Substitutions in a minibinder against a GP88 family protein

Target, a GP88 family protein from the Bacillus cereus group: MKVKDTFIWSLPPLKTCPGATAACKKSCYAKKAYLAYPSAKKAWEHNDLLTWHADFVEIITNWLNGELNSRRKTSKFKYFRIHESGDFYNQRYLDQWKEIARRFPGIKFLAYTKSGWLDFSNCPENLMIRVSIWEDTNPRLVKNVVDELPRAIMDGMEEKGKTFHCKPTYKCHECRFCWDSQNDVKFSLH

Starting binder, a helical minibinder of 86 residues: NEIHRRYHFLQRRLMSRMQGTDDDEEFERLMELAEALDKSFDKFIEASFAAGRSGDDDDDDDVRSIVAEFKARLWALFRRIEAILN

Structure prediction before any mutation:
């Protein structure tokens, strides 16, 4: 796991990212890991197939309950990163994560998304969704979410309010800004 | 597997075309296709799951016929979208 004390869920990069832009496709970090590590590829491909089972929510619920019942994880694992690789590819899949988050109110969930055409209404308070905006994002695809969701923007993009500037040296397990704040976050491409 | 790969592929192509268009009418037509693709795929998935739960009684043939119908509709939609994008 790249982030300490954080549950991580990933899908295969790009093919599950229908909102990816040309700029995003060129610099996709997860693609390098996916191509370089057969075990990651196998696990993420399996995860994609799991999302198509009607029992997906129950499968994840049972897995998380097992992890939380472990003595090593109950006091340390209060954070979840959805899609270290991949994205919410359709409404049914997004709604499944809303339900998972509702079942675990003691866990803070974070996802970045480029799927701005989806309906993010009725997200539980513990599910933080940030809309990713790149220089080549078509505003039509995100028009329904840019005023409703906190943004994750790249360096050089225009800021619309209070914005946290994430530096490459920050460690997410010490920072947690992206899980905890409604303010925008700005990343560098480094 | 093949159906899942085809769904992801066509969805990505539709969205990529929407990313690159400044034409509101083209955008809306592409969005309607994307919504139809999602609905058709979800119906196929739901029908396929119901068939796995039915067991081996006579009602299984009716469920298999429904799955086959949704699968055929889904493949027809795949071909239509591919023709529009190519």
């Amino acid at each position: 796991m790249k982030v300490k004390d954080t549950f991580i869920w990933s899908l295969p990069p790009l093919k599950t990212c229908p909102g990816a832009t040309a700029a995003c496709k060129k610099s996709c970090y997860a693609k390098k890991a996916y191509l370089a590590y057969p075990s990651a590829k196998k696990a993420w491909e399996h995860n994609d197939l799991l999302t198509w089972h009607a029992d997906f929510v129950e499968i994840i619920t049972n897995w998380l309950n097992g992890e939380l019942n472990s003595r090593r994880k109950t006091s340390k694992f209060k954070y979840f990163r959805i899609h270290e690789s991949g994205d919410f590819y359709n409404q049914r899949y997004l709604d499944q994560w809303k339900e998972i988050a509702r079942r675990f109110p003691g866990i803070k969930f974070l996802a970045y998304t480029k799927s701005g055409w989806l309906d993010f209404s009725n997200c539980p308070e513990n599910l933080m969704i940030r809309v990713s905006i790149w220089e080549d994002t078509n505003p039509r695809l995100v028009k329904n979410v840019v005023d409703e969701l906190p943004r994750a923007i790249m360096d050089g993009m225009e800021e619309k309010g209070k914005t946290f500037h994430c530096k490459p040296t920050y460690k997410c397990h010490e920072c947690r800004f992206c899980w905890d704040s409604q303010n925008d976050v700005k990343f560098s491409l480094h | 597997n093949e159906i899942h790969r085809r769904y992801h592929f066509l969805q990505r192509r539709l969205m990529s075309r929407m990313q690159g268009t400044d034409d509101d009418e083209e955008f809306e037509r592409l969005m309607e296709l994307a919504e139809a693709l999602d609905k058709s795929f979800d119906k196929f998935i739901e029908a396929s799951f119901a068939a796995g739960r039915s067991g081996d009684d006579d009602d299984d043939d009716d469920v298999r016929s429904i799955v086959a119908e949704f699968k055929a509709r889904l493949w027809a939609l795949f071909r239509r979208i591919e023709a529009i994008l190519n």

The binder meets the site with its first two helices and the loop between them. At one end, binder His4, Tyr7, Phe41 and Ile45 gather around target Trp52. In the middle, helix 1 crosses target Lys15, Pro18, Tyr89 and Trp117. At the other end, binder Gln19, the loop and the start of helix 2 engage target Asn138, Arg140 and Leu141. Nothing here is measured, as all structures and outcomes are computational predictions. Each mutant is made from the baseline, the best design up to that point.

When R12A/T21S/D22E is applied, predicted binding remains about the same. Binder Ala12 gives up the arginine's contact with target Lys15. Binder Ser21 and Glu22 preserve the loop's hydrogen bonds to target Asn138 and Arg140, probably because these come from the binder's backbone. The starting design remains the baseline.

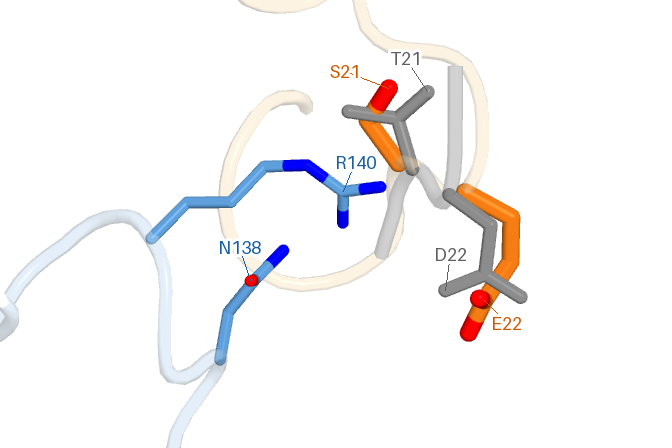
T21S and D22E beside target Asn138 and Arg140, with old side chains in gray, new ones in orange and target residues in blue. These views use one predicted model apiece and draw its polar contacts as dashes; the text goes by what most predictions agree on, which may be fewer bonds.

Relative to the baseline, H8Y/Q11M/D22Y is predicted to leave complex formation essentially unaffected. Binder Tyr8 reaches more of the target than histidine, adding Thr16 and Trp52, while Met11 loses the hydrogen bond to the backbone of target Tyr89. Binder Tyr22 keeps its backbone bond to target Arg140. Gain and loss may cancel, and the mutant is not retained.

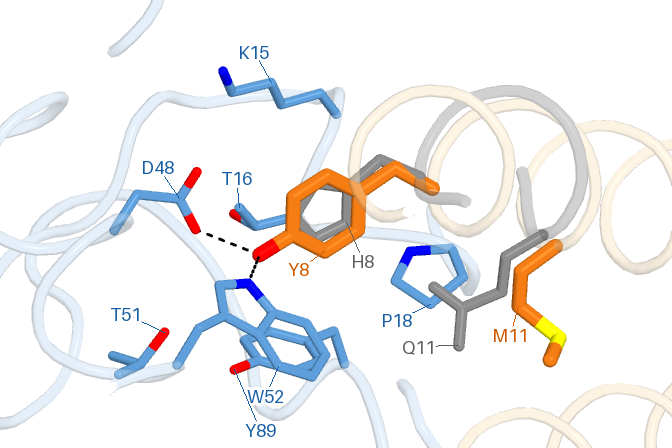
H8Y and Q11M with target Lys15, Thr16, Pro18, Asp48, Trp52 and Tyr89.

H4F leaves the modelled interaction largely undisturbed. Binder Phe4 rests against target Trp52 as histidine does, suggesting that this contact does not need the imidazole nitrogens. The baseline is unchanged.

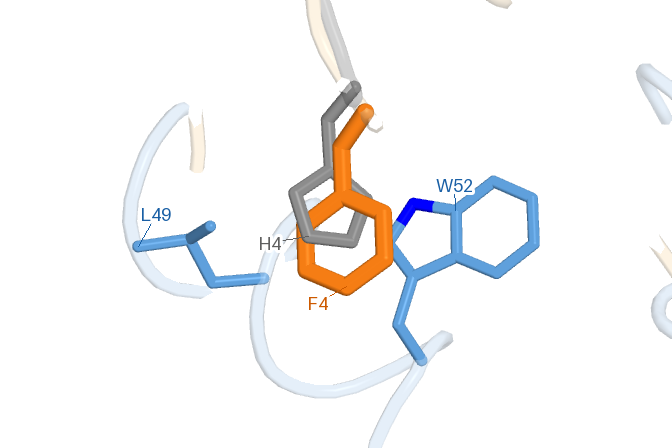
H4F next to target Leu49 and Trp52.

With R12A alone in place, predicted binding is about the same as for the baseline. Binder Ala12 has no persistent partner on the target, and binder His8 gains contact with target Trp52 as Tyr7 loses it. The arginine appears dispensable, perhaps because lying against target Lys15 also brings like charges together. The substitution is not kept here.

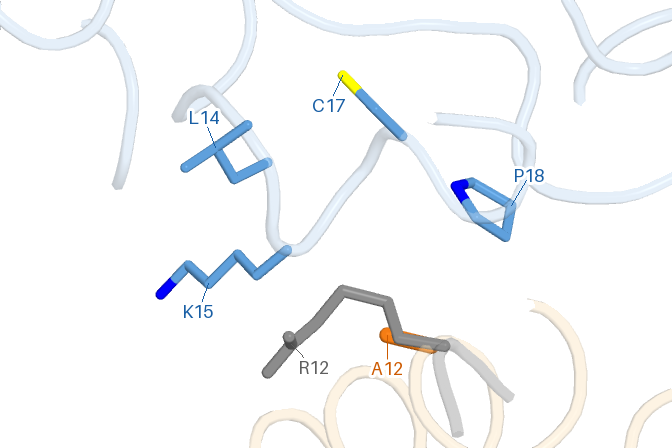
R12A with target Leu14, Lys15, Cys17 and Pro18.

If the binder acquires Q11M/Q19W/F27P/D42Q, the complex is expected to be far less stable. Binder Trp19 lacks the glutamine's side-chain hydrogen bonds to target Gly19 and Asn138, and Pro27 surrenders most of the ring's packing against target Arg140 and Leu141. Proline may also distort helix 2, and backbone bonds in and around the adjoining loop disappear. Binder Met11 loses its bond to target Tyr89, and Gln42 reduces a salt bridge with target Arg92 to a hydrogen bond. No single substitution can be blamed, and all are discarded.

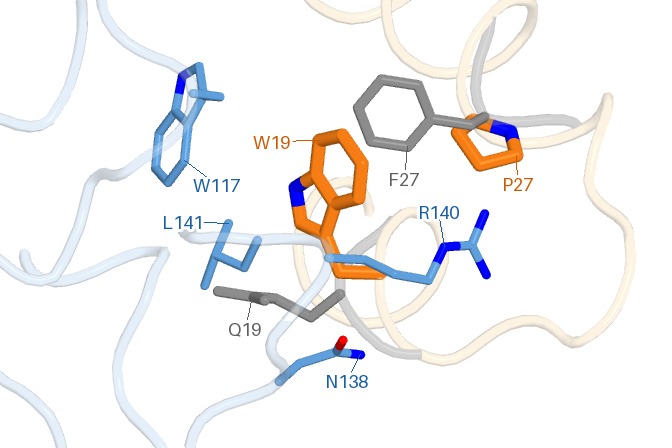
Q19W and F27P with target Trp117, Asn138, Arg140 and Leu141, the old binder overlaid on the new pose.

Against the baseline, M15Y/Q19Y/I45Y is predicted to lose on binding. Binder Tyr15 adds a hydrogen bond to target Trp117, Tyr19 covers more target surface, and Tyr45 stays on target Trp52. However, position 19 no longer bonds to target Asn138, the loop loses backbone bonds, and binder Met31 leaves target Trp117. The larger rings may crowd out these neighboring contacts. The baseline stands.

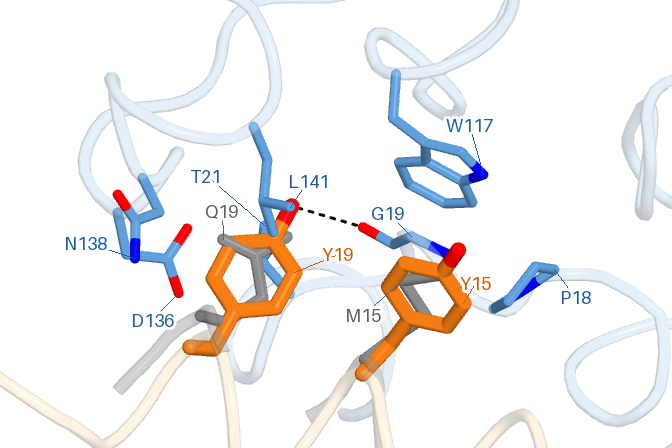
Q19Y and M15Y among target Pro18, Gly19, Thr21, Trp117, Asn138 and Leu141.

When Q11N is applied, contact with the target is predicted to strengthen. Binder Asn11 keeps the hydrogen bond to the backbone of target Tyr89 but no longer leans on target Pro18. The contacts alone do not explain the gain, although a shorter amide may make the same bond with less loss of flexibility. This mutant becomes the baseline.

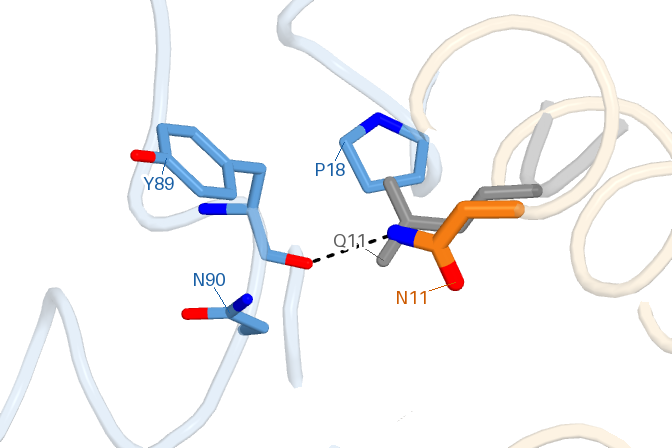
Q11N with target Pro18, Tyr89 and Asn90.

Relative to the new baseline, H4E/Y7H/R12K is predicted to disfavor complex formation strongly. Binder Glu4 and His7 still touch target Trp52, but His7 loses the tyrosine's packing against target Tyr89 and its hydrogen bond to target Asn90. Binder Lys12 leaves target Lys15 and Pro18 and lies near target Lys25, a like charge. Both the smaller ring and the repulsion plausibly contribute. The mutant is dropped.

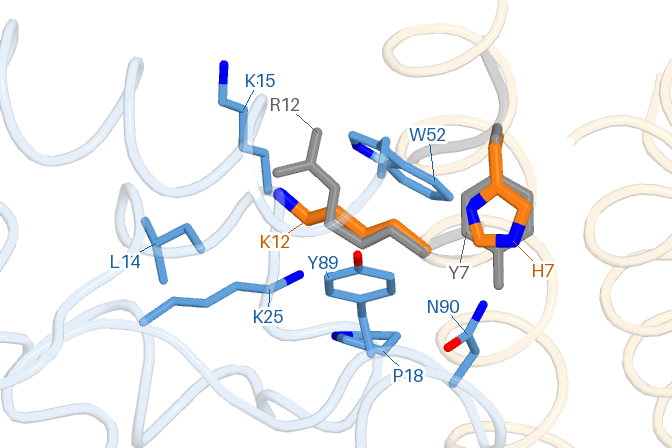
Y7H and R12K with target Lys15, Pro18, Lys25, Trp52, Tyr89 and Asn90.

Owing to Y7Q/R12K/Q19E/F41R, the modelled interaction is severely undermined. Binder Gln7 loses target Tyr89 and Asn90, and Lys12 again approaches target Lys25. Binder Glu19, whose carboxylate cannot donate hydrogen bonds, loses the side-chain bonds to the target backbone. Binder Arg41 gains bonds to target Thr51 and Tyr89 but brings positive charge close to target Arg92. These effects cannot be separated, and none of the substitutions is kept.

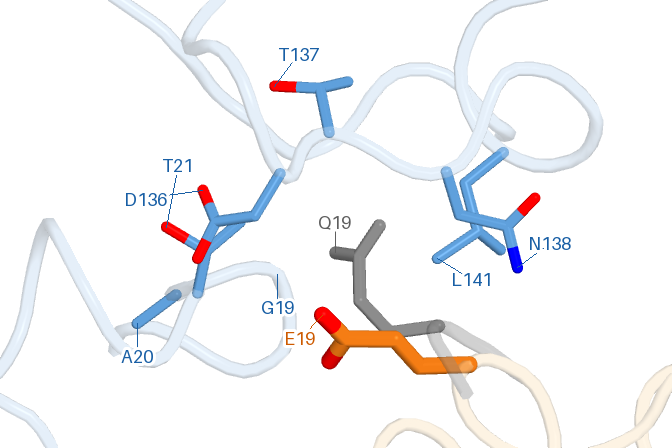
Q19E with target Gly19, Thr21, Asn138 and Leu141.

With H4I in place, computed binding is about the same as for the baseline. Binder Ile4 sits against target Trp52, so this contact does not seem to require a ring. The baseline still carries only Q11N.

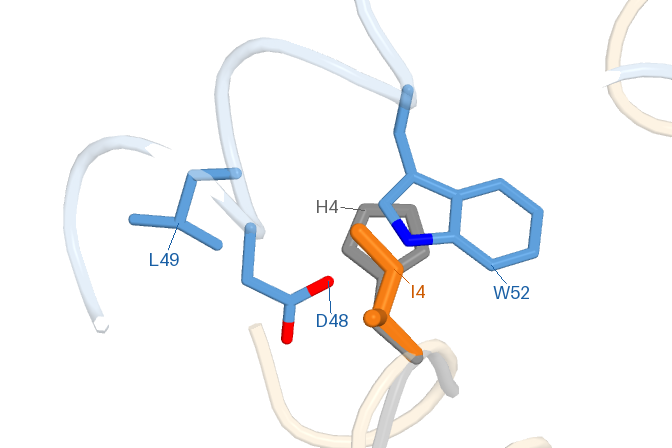
H4I beside target Asp48, Leu49 and Trp52.

If the binder acquires H4I/R5E/M18A/F49N, the complex is expected to be more stable. Binder Glu5 forms a salt bridge with target Lys15 where arginine has no lasting contact, although it also lies near the negative target Asp48. Binder Ile4 stays on target Trp52, Ala18 keeps the backbone bond to target Asn138, and Asn49 retains target Ala54 while releasing Asp55. The salt bridge is a plausible cause, but it is not tested alone. All four substitutions enter the baseline.

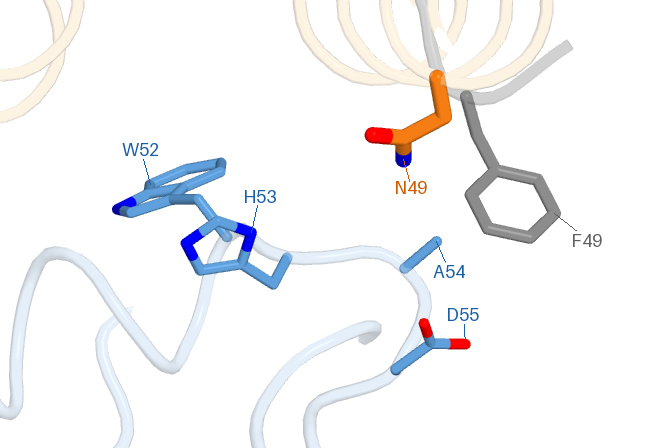
F49N with target Trp52, His53, Ala54 and Asp55.

Against this baseline, R12A/D38N/F41M is predicted to win on binding. Binder Asn38 hydrogen-bonds to target Asn90, which aspartate only grazes. Binder Met41 maintains the packing against target Trp52, and Asn49 gains a bond to that residue's backbone. Binder Ala12 merely brushes target Lys15 and Pro18. Since R12A alone is neutral in the starting design, the gain more probably comes from position 38 or 41. All three substitutions are carried forward.

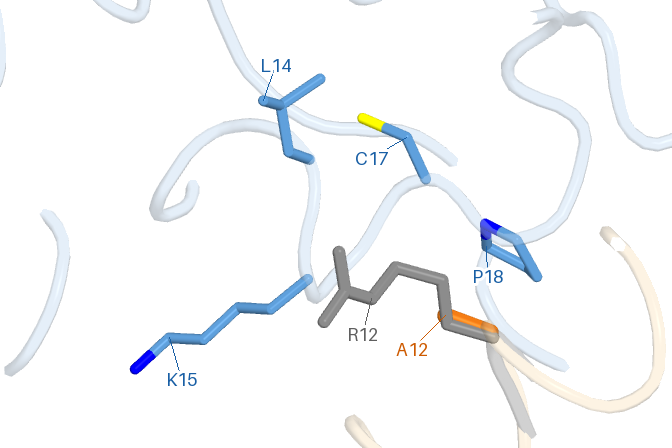
R12A beside target Leu14, Lys15, Cys17 and Pro18.

When D42N/D60I/N86Q is applied, predicted binding persists roughly unchanged. Binder Asn42 loses both the salt bridge with target Arg92 and the hydrogen bond to target Asn90, suggesting that these add little net stability. Binder positions 60 and 86 make no stable target contact before or after. The baseline is retained.

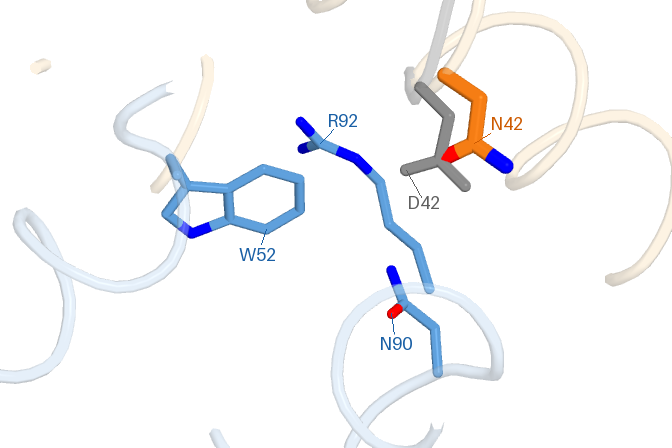
D42N with target Trp52, Asn90 and Arg92.

Relative to the baseline, D24E seems to leave modelled complex formation unaffected. Target Arg140 loses its salt bridge to binder position 24 and its bonds to the backbone of binder Thr21 and Asp22. Water may compensate for these polar contacts, but the contacts themselves do not explain the tolerance. The binder keeps Asp24.

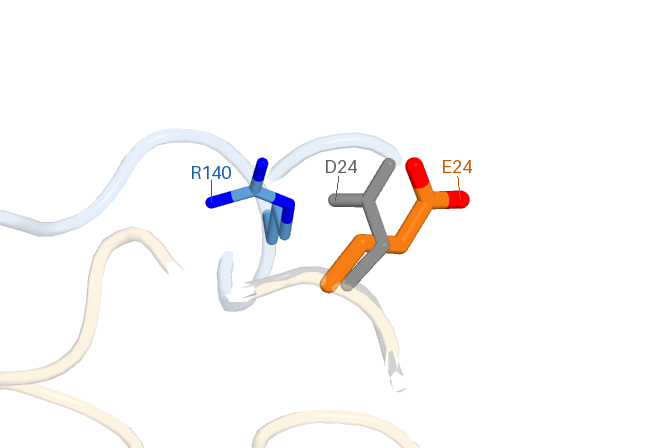
D24E beside target Arg140.

Owing to A18G/F27E/N49Y, the predicted interaction is undermined. Binder Glu27 trades aromatic packing against target Arg140 and Leu141 for a salt bridge with that arginine. Binder Gly18, Gln19 and Thr21 lose hydrogen bonds to target Asn138, possibly because glycine loosens the end of helix 1 or because the ring at position 27 supports this region. A new bond from binder Tyr49 to target Asp55 replaces the bond to the backbone of target Trp52. The mutant is set aside.

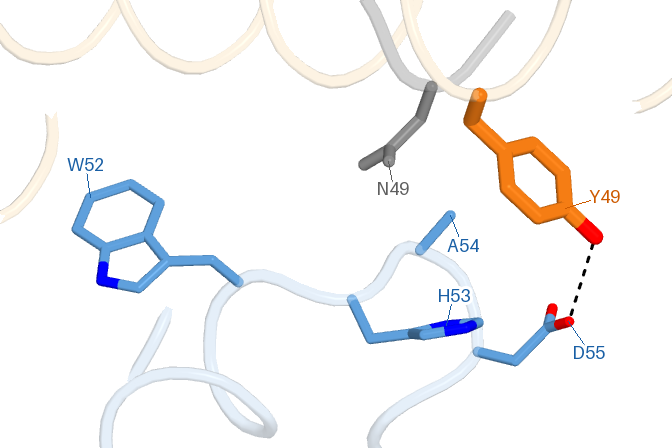
N49Y with target Trp52, His53, Ala54 and Asp55.

The best design overall carries H4I/R5E/Q11N/R12A/M18A/D38N/F41M/F49N. It is predicted to bind far better than the starting binder, and its interface is modelled with confidence.

Final binder: NEIIERYHFLNARLMSRAQGTDDDEEFERLMELAEALNKSMDKFIEASNAAGRSGDDDDDDDVRSIVAEFKARLWALFRRIEAILN

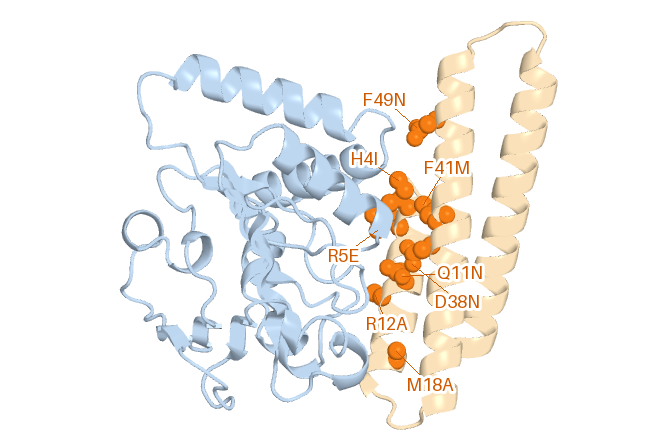
The whole final complex, with the target in pale blue, the binder in pale orange and side chains that differ from the start as orange spheres.

The predictions favor a binder that surrounds target Trp52 with largely nonpolar side chains, here Ile4, Tyr7, Met41 and Ile45, with latitude at position 4. Along target Tyr89 and Asn90, they favor tyrosine at binder position 7 and short amides at 11 and 38, although only Asn11 is shown to help on its own. Binder His8 bonds to target Asp48, an acid at position 5 complements target Lys15, and binder Met15 and Met31 cover target Trp117. Around target Asn138, Arg140 and Leu141, the favored arrangement is a hydrogen-bonding Gln19, an aromatic Phe27 and a loop that binds through its backbone.

Binder position 12 can be alanine, and positions 21, 22, 24 and 42 tolerate some change. The features to avoid are inferred only from combined substitutions: smaller polar residues at 7, lysine at 12 or arginine at 41 near the target's positive charges, glycine at 18, bulky rings or an acid at 19, and proline or glutamate at 27.